Target, a HIT family protein from Gammaproteobacteria: MTFILDPQLQLDTVKVGNFPLCTLLLHKDKTFPWFILVPQIADIKEIYQLDTKQQNQFIKESSLVSVTLNDLFSADKLNIAALGNVVAQLHIHHIVRYKTDPAWPAPIWGQQKEIFYSQLEITALNDKFNLRLSEHCQEYTPN

Starting design, an 81-residue minibinder: GLEEVLAGFLKAIEKDPDSAEVRSLVVQIPIVAVTEGLTSERVKEIREELKKKSPKAAAKIEEYMDDVLDKVEKTEERLAR

Folding the sequences together gives this model.
């Protein structure tokens, strides 16, 4: 089966780059720094459907994204979640939370209206993220 | 960009310093620091400029901006590694 990114994820995000297992996406809503990892495997809805090597690889990639988020944004907390009732394709949110953010301490869903990045902001953010990821992961390919 | 965020923050904090609108605007400053390369030194200057523009809200401005400053300083330390 061929991997195809879910159409709704395509609409809501901008591609940042690729790890060996996951594609890295930036969610367009800038209210929270919000990145998404999608394992590039067809017909996968849940983490348990990945084999052991794939699960280990996912944790490595998720850990690199998480460290990079903390380095750039100085998170008070990361929220990492595989919520997928609307989009069933397996995708894992990585969200920077500040104690001062408008949804704290609630999850970000259903709390406020969206504010979107400009194209210039997207380019600047992706460039910063890609520079750090490339420095720490040879196998990472910026988009 | 930054100018719009700061103008909105001043307006919102004078209206209701604990509102979700204030929090939505203030958290954008660390994000702008990443995208525009805002230094901790510049954040200190912004804090003082905002306090001058709104003496009435100065204590709350300082509270929010000191948190922003701490985050930007920590980012600078991590990126210097």
């Amino acid at each position: 089966m061929t991997f195809i990114l879910d159409p709704q994820l395509q609409l809501d995000t901008v591609k940042v780059g690729n790890f060996p297992l996951c594609t890295l996406l930036l969610h367009k809503d800038k209210t929270f720094p919000w990145f998404i990892l999608v394992p590039q495997i067809a017909d996968i809805k849940e983490i348990y459907q990945l084999d052991t090597k794939q699960q280990n690889q996912f944790i490595k990639e998720s850990s690199l994204v998480s460290v990079t988020l903390n380095d750039l944004f100085s998170a008070d907390k990361l929220n990492i979640a595989a919520l997928g009732n609307v989009v069933a394709q397996l995708h894992i949110h990585h969200i920077v939370r500040y104690k001062t953010d408008p949804a704290w301490p609630a999850p970000i869903w259903g709390q406020q209206k969206e504010i979107f990045y400009s194209q210039l902001e997207i380019t600047a953010l992706n460039d910063k993220f890609n520079l750090r990821l490339s420095e720490h992961c040879q196998e990472y390919t910026p988009n | 960009g930054l100018e719009e965020v700061l103008a909105g923050f001043l307006k919102a904090i004078e209206k209701d310093p604990d509102s979700a609108e204030v929090r939505s605007l203030v958290v954008q400053i660390p994000i702008v620091a990443v995208t525009e390369g805002l230094t901790s030194e510049r954040v200190k200057e912004i804090r003082e400029e905002l306090k001058k523009k709104s003496p009435k809200a100065a204590a709350k401005i300082e509270e929010y901006m000191d948190d922003v400053l701490d985050k930007v300083e920590k980012t600078e330390e991590r990126l210097a590694r």

The structures here are computed, and every verdict on binding is a prediction rather than a measurement.

## Mutant 1

Do the binder swaps Ile31Phe and Lys74Met together raise, lower or preserve binding?

They are predicted to lower it sharply. Ile31, on the binder's helix 2, rests against the target's Pro33 and Phe73, while Lys74, on helix 4, only grazes the target's Ser74. The mutant yields no reliable bound structure, so neither swap can be singled out. The starting design is kept.

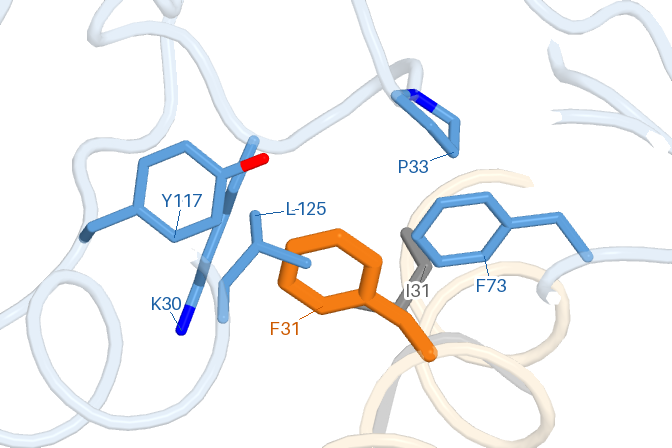
Ile31Phe near the target's Pro33 and Phe73, with the old side chain gray, the new one orange and target residues blue. Each close-up shows one of several predicted models, with close polar atoms joined by dashes; only those that persist from model to model count as bonds in the text.

## Mutant 2

Does Ile31Trp alone undermine the starting design's hold on the target?

Yes, the prediction is weaker binding. Tryptophan still meets the target's Phe73 but leaves Pro33, reaching Lys30, Tyr117 and Glu121 instead. The binder's Val34 also slips off Phe73. The large ring may displace its neighbors, offsetting its wider reach.

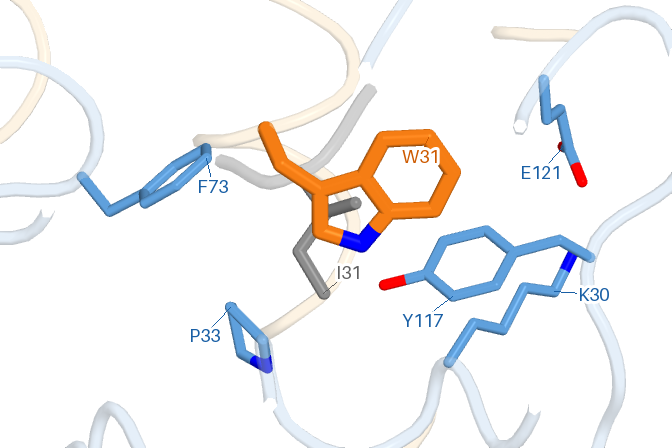
Ile31Trp among the target's Lys30, Pro33, Phe73, Tyr117 and Glu121.

## Mutant 3

How does a mutant with Arg23Lys and Ile31Phe compare with the starting design in affinity?

It is predicted to fall far short. Arg23, on helix 2, lies along the target's Thr100, Asp101 and Pro102, hydrogen-bonding to the backbone of the latter two. Lysine keeps the charge but loses those bonds and the Thr100 contact. Phe31, like tryptophan, leaves the target's Pro33, here for Tyr117, Glu121 and Leu125. Either swap could be responsible.

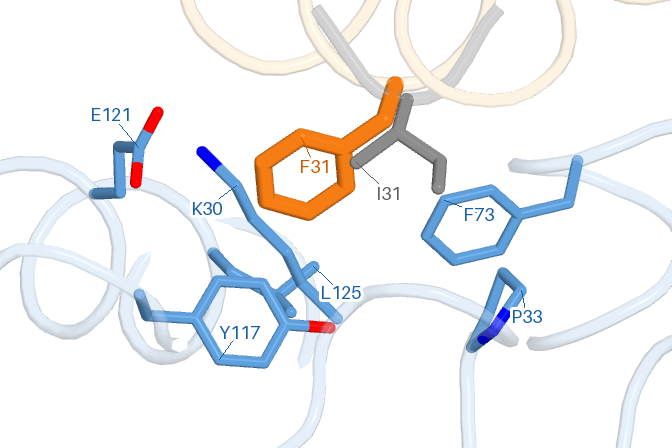
Ile31Phe with the target's Pro33, Phe73, Tyr117, Glu121 and Leu125.

## Mutant 4

Does binding get worse or better with Arg23Ser and Leu79Val?

Worse, the prediction suggests. Ser23 hydrogen-bonds to the backbone of the target's Thr100 and touches Pro102, but loses Asp101. On helix 4, Leu79 leans on the target's Leu72 and Arg132, which valine hardly reaches. Both replacements may be too short.

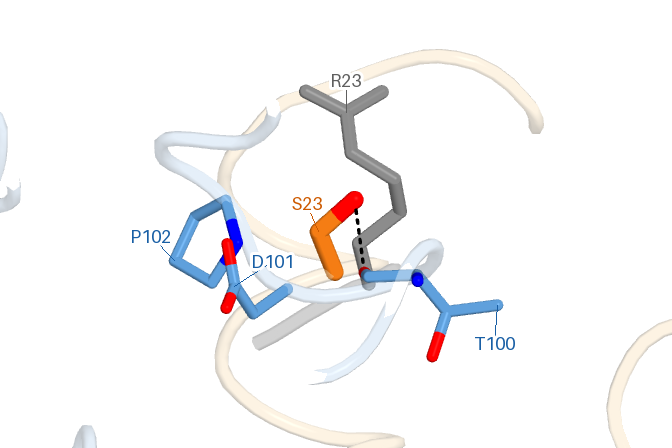
Arg23Ser beside the target's Thr100, Asp101 and Pro102.

## Mutant 5

What would you expect Gln28Ala and Lys71Pro to do to binding, if anything?

They are expected to weaken it greatly, and no dependable complex emerges. Gln28, on helix 2, only brushes the target. Lys71, on helix 4, forms a salt bridge with the target's Asp76, touches Tyr98 and bonds through its backbone to Ser74. Proline removes the charge and tends to break helices, making it the likelier cause.

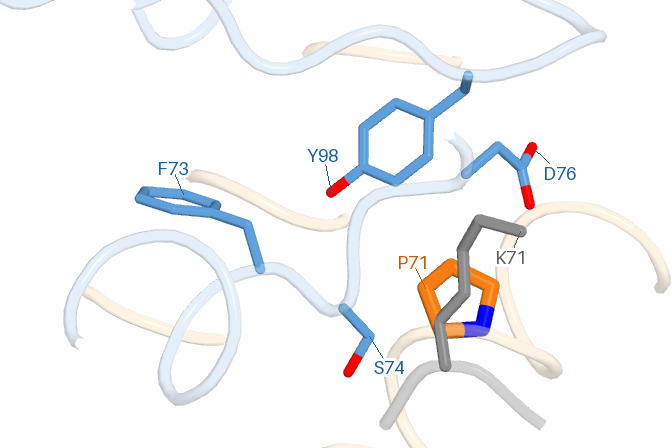
Lys71Pro near the target's Phe73, Ser74, Asp76 and Tyr98.

## Mutant 6

Do Arg23Tyr, Ile31Met and Leu79Arg raise, lower or preserve binding?

They lower predicted binding steeply, leaving no trustworthy placement on the target. Tyr23 gives up arginine's hydrogen-bonding tip, Met31 trades a compact branched side chain for a flexible one, and Arg79 could bring positive charge near the target's Arg132. Their effects cannot be separated.

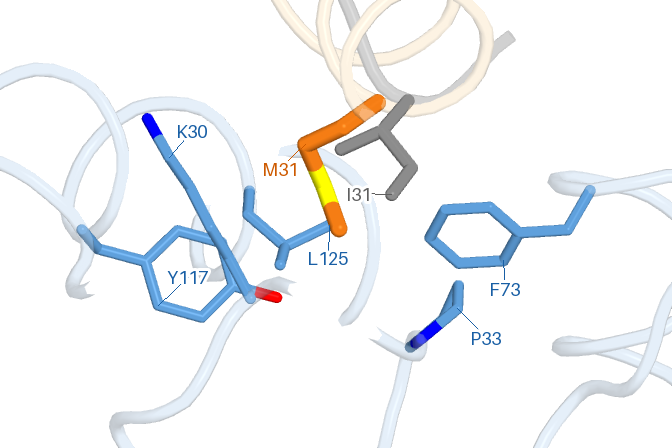
Ile31Met near the target's Lys30, Pro33, Phe73 and Tyr117.

## Mutant 7

Does Ser24Asp undermine what the starting design does well?

Yes, and severely, according to the prediction. On helix 2, Asp24 keeps serine's contact with the target's Pro102 and adds a salt bridge to Lys113. However, the binder's neighboring Arg23 loses its grip on Pro102 and its bonds to the target's backbone. The new charge may disturb this arrangement by more than the salt bridge repays.

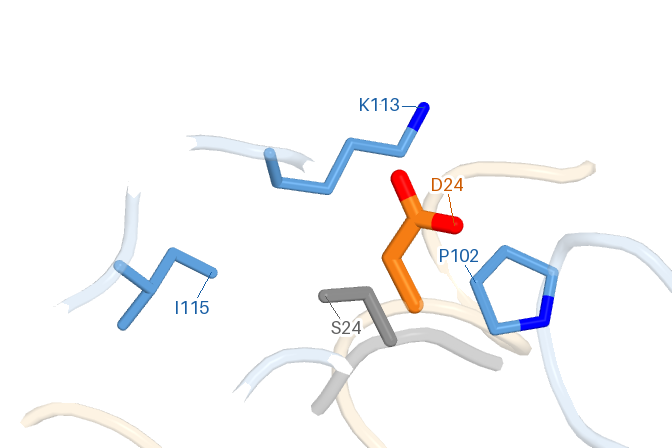
Ser24Asp with the target's Pro102, Lys113 and Ile115.

## Mutant 8

How does the Val27Leu, Gln28Glu and Leu79Val mutant compare with the starting design?

Its predicted affinity falls well short, with no convincing bound arrangement. Val27, on helix 2, nestles against the target's Tyr98, Thr100 and Asp101, where leucine might be crowded. Glu28 adds a charge at the interface's edge, and Val79 shortens a contacting side chain. No one swap can be blamed.

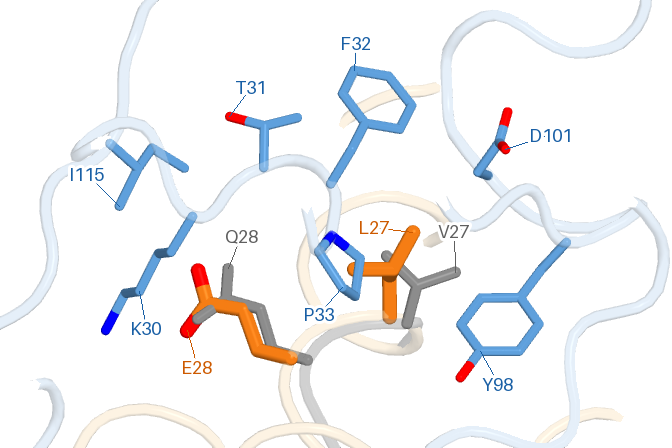
Val27Leu and Gln28Glu near the target's Lys30, Tyr98, Asp101 and Ile115.

## Mutant 9

Is binding worse or better with Arg23Ser, Lys71Met and Thr75Asn?

Much worse, by prediction, and the model cannot place the binder with confidence. Ser23 lacks arginine's reach, and Met71 cannot form the salt bridge to the target's Asp76. Helix 4 also gives up Thr75, which hydrogen-bonds to the target's Ser74 and the backbone of Leu72. Several polar anchors change at once.

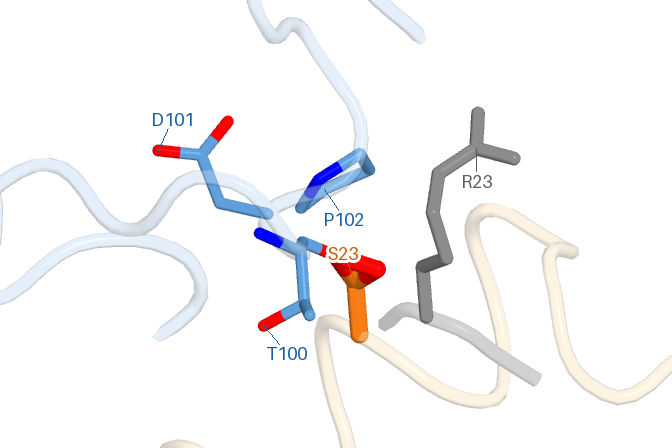
Arg23Ser near the target's Thr100, Asp101 and Pro102.

## Mutant 10

What, if anything, should Arg78Ser do to binding strength?

Next to nothing, the prediction says. Arg78, on helix 4, touches the target's Asn70 and Asp71 and hydrogen-bonds to Ser74. Serine keeps only the Asp71 contact, so the others appear dispensable here. With no gain, the starting design remains the best design so far.

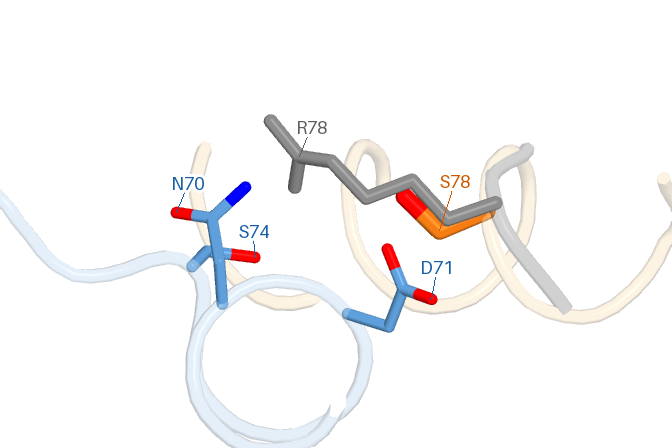
Arg78Ser beside the target's Asn70, Asp71 and Ser74.

## Mutant 11

Do Val27Ala, Lys71Leu and Arg81Trp raise, lower or preserve binding?

They are predicted to lower it drastically, and no credible complex forms. Ala27 offers less surface to the target's Tyr98. Leu71 and Trp81, the binder's last residue, lack the charges that paired with the target's Asp76 and Asp71, respectively. Any of these losses could contribute.

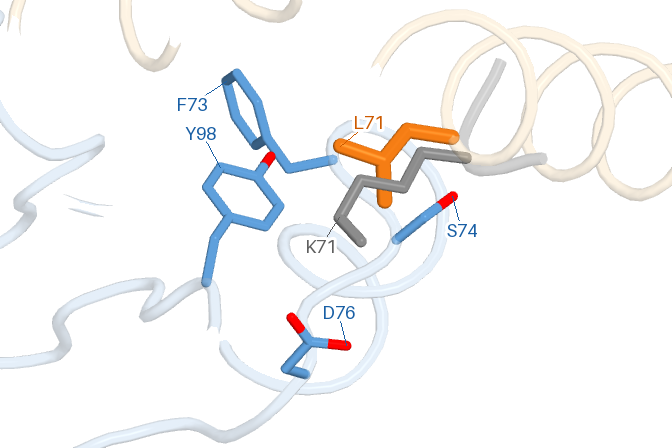
Lys71Leu near the target's Phe73, Ser74, Asp76 and Tyr98.

## Mutant 12

Does Lys71His undermine the best design so far?

Yes, predicted binding drops a long way. Histidine touches the target's Tyr98 and hydrogen-bonds to the backbone of Ser74, but the Asp76 salt bridge is gone, and several helix 2 contacts loosen too. This lone swap suggests that the position needs lysine's length and charge, as histidine is shorter and mostly neutral.

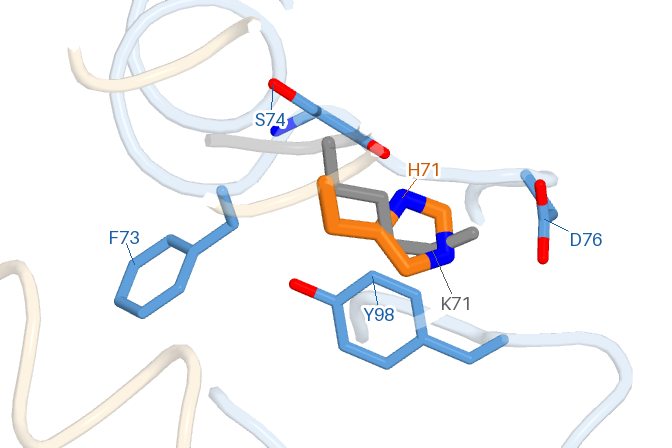
Lys71His with the target's Phe73, Ser74, Asp76 and Tyr98.

## Mutant 13

How does a mutant with Arg23Phe and Tyr64Met compare with the best design so far?

It trails far behind in predicted affinity. Phe23 touches the target's Thr100 and Pro102, but its ring cannot make arginine's hydrogen bonds. On helix 4, Tyr64 rests on the target's Thr100, whereas methionine finds no lasting contact. The binder's Val27 leaves Thr100 too, so the hold on this loop seems to suffer from several sides.

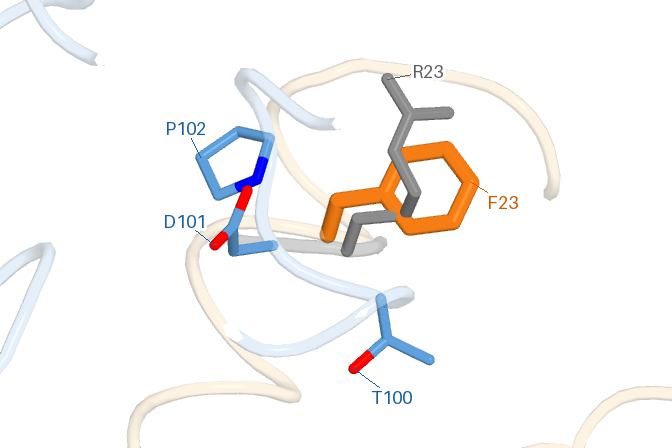
Arg23Phe beside the target's Thr100, Asp101 and Pro102.

## Mutant 14

Does Ile29Phe make binding worse or better?

Better, the prediction indicates. Neither side chain at this helix 2 position steadily touches the target. Nearby, the binder's Gln28 and Ile31 gain contact with the target's Lys30, Gln28 also bonding to its backbone, while some contacts with Phe73, Thr100 and Pro102 fade. The ring may act indirectly by adjusting how the helix sits. This mutant becomes the best design so far.

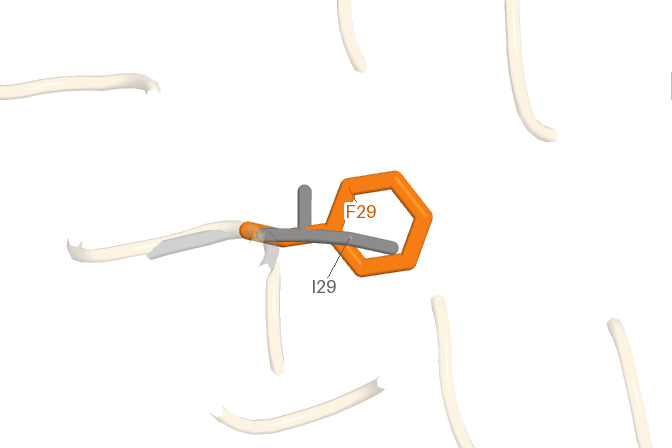
Ile29Phe, with no target residue close enough to be drawn.

## Mutant 15

What would you expect from adding Gln28Arg to the Phe29 design?

Predicted binding weakens. Gln28 now lies against the target's Lys30 and hydrogen-bonds to its backbone. Arginine loses that bond and sets one positive charge near another, and the binder's Ile31 also leaves Lys30. Repulsion is a plausible cause, and Gln28 stays.

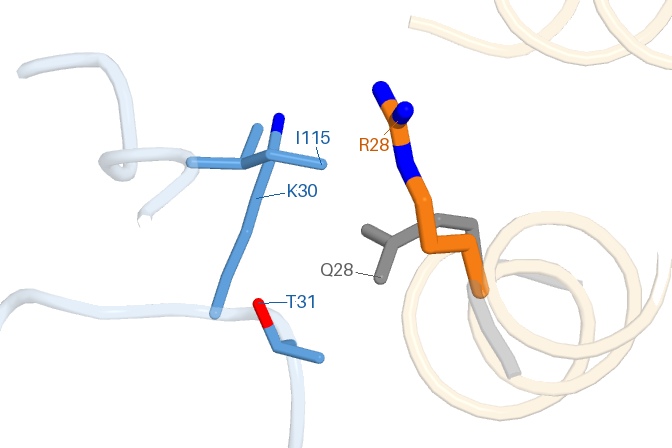
Gln28Arg near the target's Lys30, Thr31 and Ile115.

## Mutant 16

Do Val26Lys and Thr35Ile, both on helix 2, raise, lower or preserve binding?

They lower it in the prediction. The binder's position 26 only skims the target's Thr100 either way. Thr35 sits against the target's Ala124 and Leu125, while isoleucine trades Ala124 for Glu121, and the binder's Val34 loses its hold on the target's Lys128. Extra bulk may shift the helix, though Lys26 could also contribute.

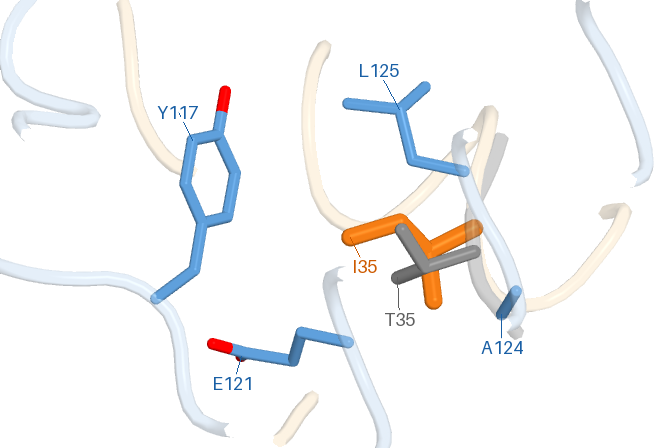
Thr35Ile among the target's Tyr117, Glu121, Ala124 and Leu125.

## Mutant 17

Do Ser24Asp, Lys71Glu and Arg78Met undermine the best design so far?

Yes, the predicted loss is large, and the binder has no reliable placement. Asp24 was already costly alone, and Glu71 puts a negative charge where lysine paired with the target's Asp76. Met78 is a less likely cause, since serine was tolerated there, but the mutant isolates none of them.

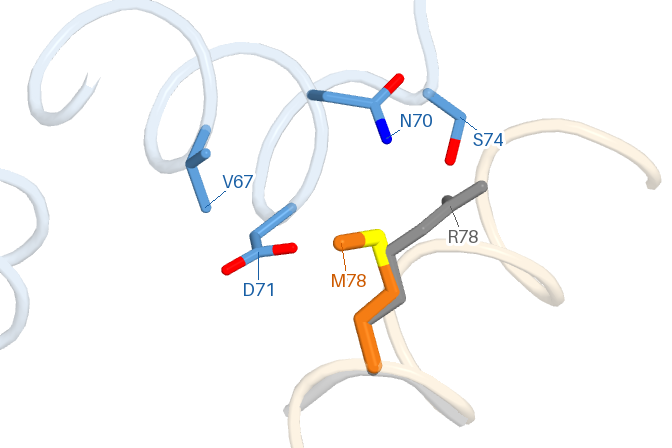
Arg78Met, laid onto the earlier design's pose, near the target's Asn70, Asp71 and Ser74.

## Mutant 18

How does a mutant with Glu73Lys and Thr75Ser, both on helix 4, compare with the best design so far?

It is predicted to outperform it. The binder's position 73 has no regular target contact with either charge. Ser75 keeps threonine's hydrogen bonds to the backbone of the target's Asp71 and Leu72, but loses the packing against Leu72 and the bonds with Ser74. The contacts do not explain the gain. Both swaps are carried forward alongside Phe29.

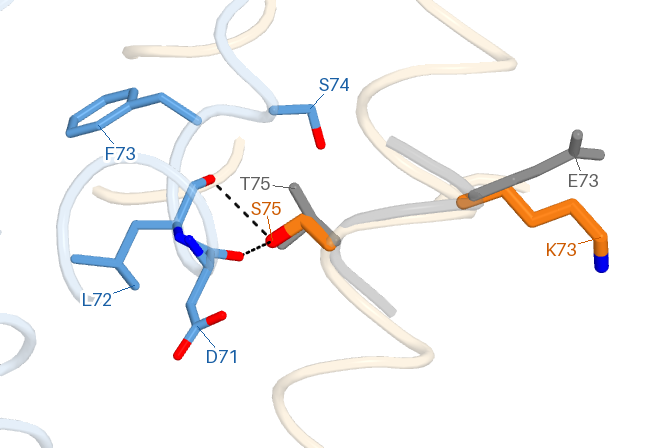
Thr75Ser and Glu73Lys with the target's Asp71, Leu72, Phe73 and Ser74.

## Mutant 19

Does binding get worse or better with Ala20Tyr, Pro30Gln and Ala33Arg, all on helix 2?

Better, according to the prediction. Tyr20 settles against the target's Pro102, which alanine scarcely reached. Gln30 keeps proline's contact with the target's Tyr98 and may suit a helix better. Where Ala33 had no steady contact, arginine lies against the target's Phe73 and hydrogen-bonds to the backbone of Leu72 and Phe73. The added reach plausibly outweighs a few contacts lost elsewhere, though no swap can be credited alone. All three are kept.

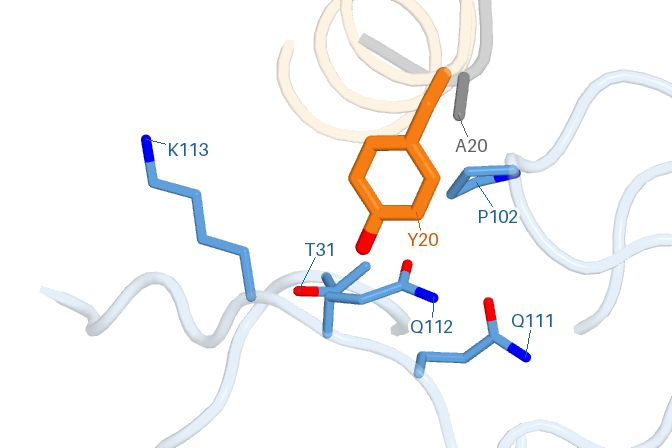
Ala20Tyr near the target's Thr31, Pro102, Gln111, Gln112 and Lys113.

## What the target wants

The best design overall carries Ala20Tyr, Ile29Phe, Pro30Gln, Ala33Arg, Glu73Lys and Thr75Ser. It is predicted to bind far better than the start, with a confidently modeled interface.

Final design: GLEEVLAGFLKAIEKDPDSYEVRSLVVQFQIVRVTEGLTSERVKEIREELKKKSPKAAAKIEEYMDDVLDKVKKSEERLAR

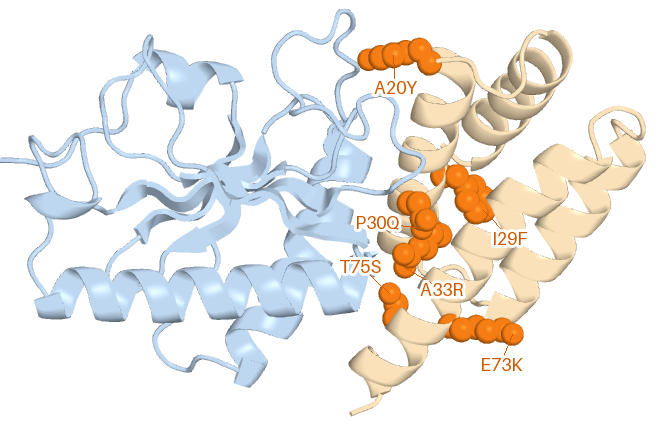
The whole final complex, with the target pale blue, the binder pale orange and side chains that differ from the start as orange spheres.

On the binder's helix 4, the predictions favor a long, positive Lys71 facing the target's Asp76 and Tyr98. They also favor a small hydroxyl side chain at 75 for the backbone of the target's Asp71 and Leu72, and Leu79 against the target's Leu72 and Arg132. Position 78 is more forgiving.

On helix 2, they favor Arg23 along the target's Thr100 to Pro102 loop, flanked by Tyr20 and Val27 and supported by Tyr64 from helix 4. Compact Ile31, Val34 and Thr35 cover the largely hydrophobic surface of the target's Pro33, Leu72, Phe73 and Leu125, with Arg33 reaching the backbone there. Much of this rests on combined swaps, whereas Phe29 helps on its own, apparently from outside the interface.

The predictions argue against removing the charge at the binder's position 71, or placing a large ring at 31, aspartate at 24, or arginine at 28 beside the target's Lys30. Every mutant that replaces Arg23 also fares worse, though always alongside other swaps.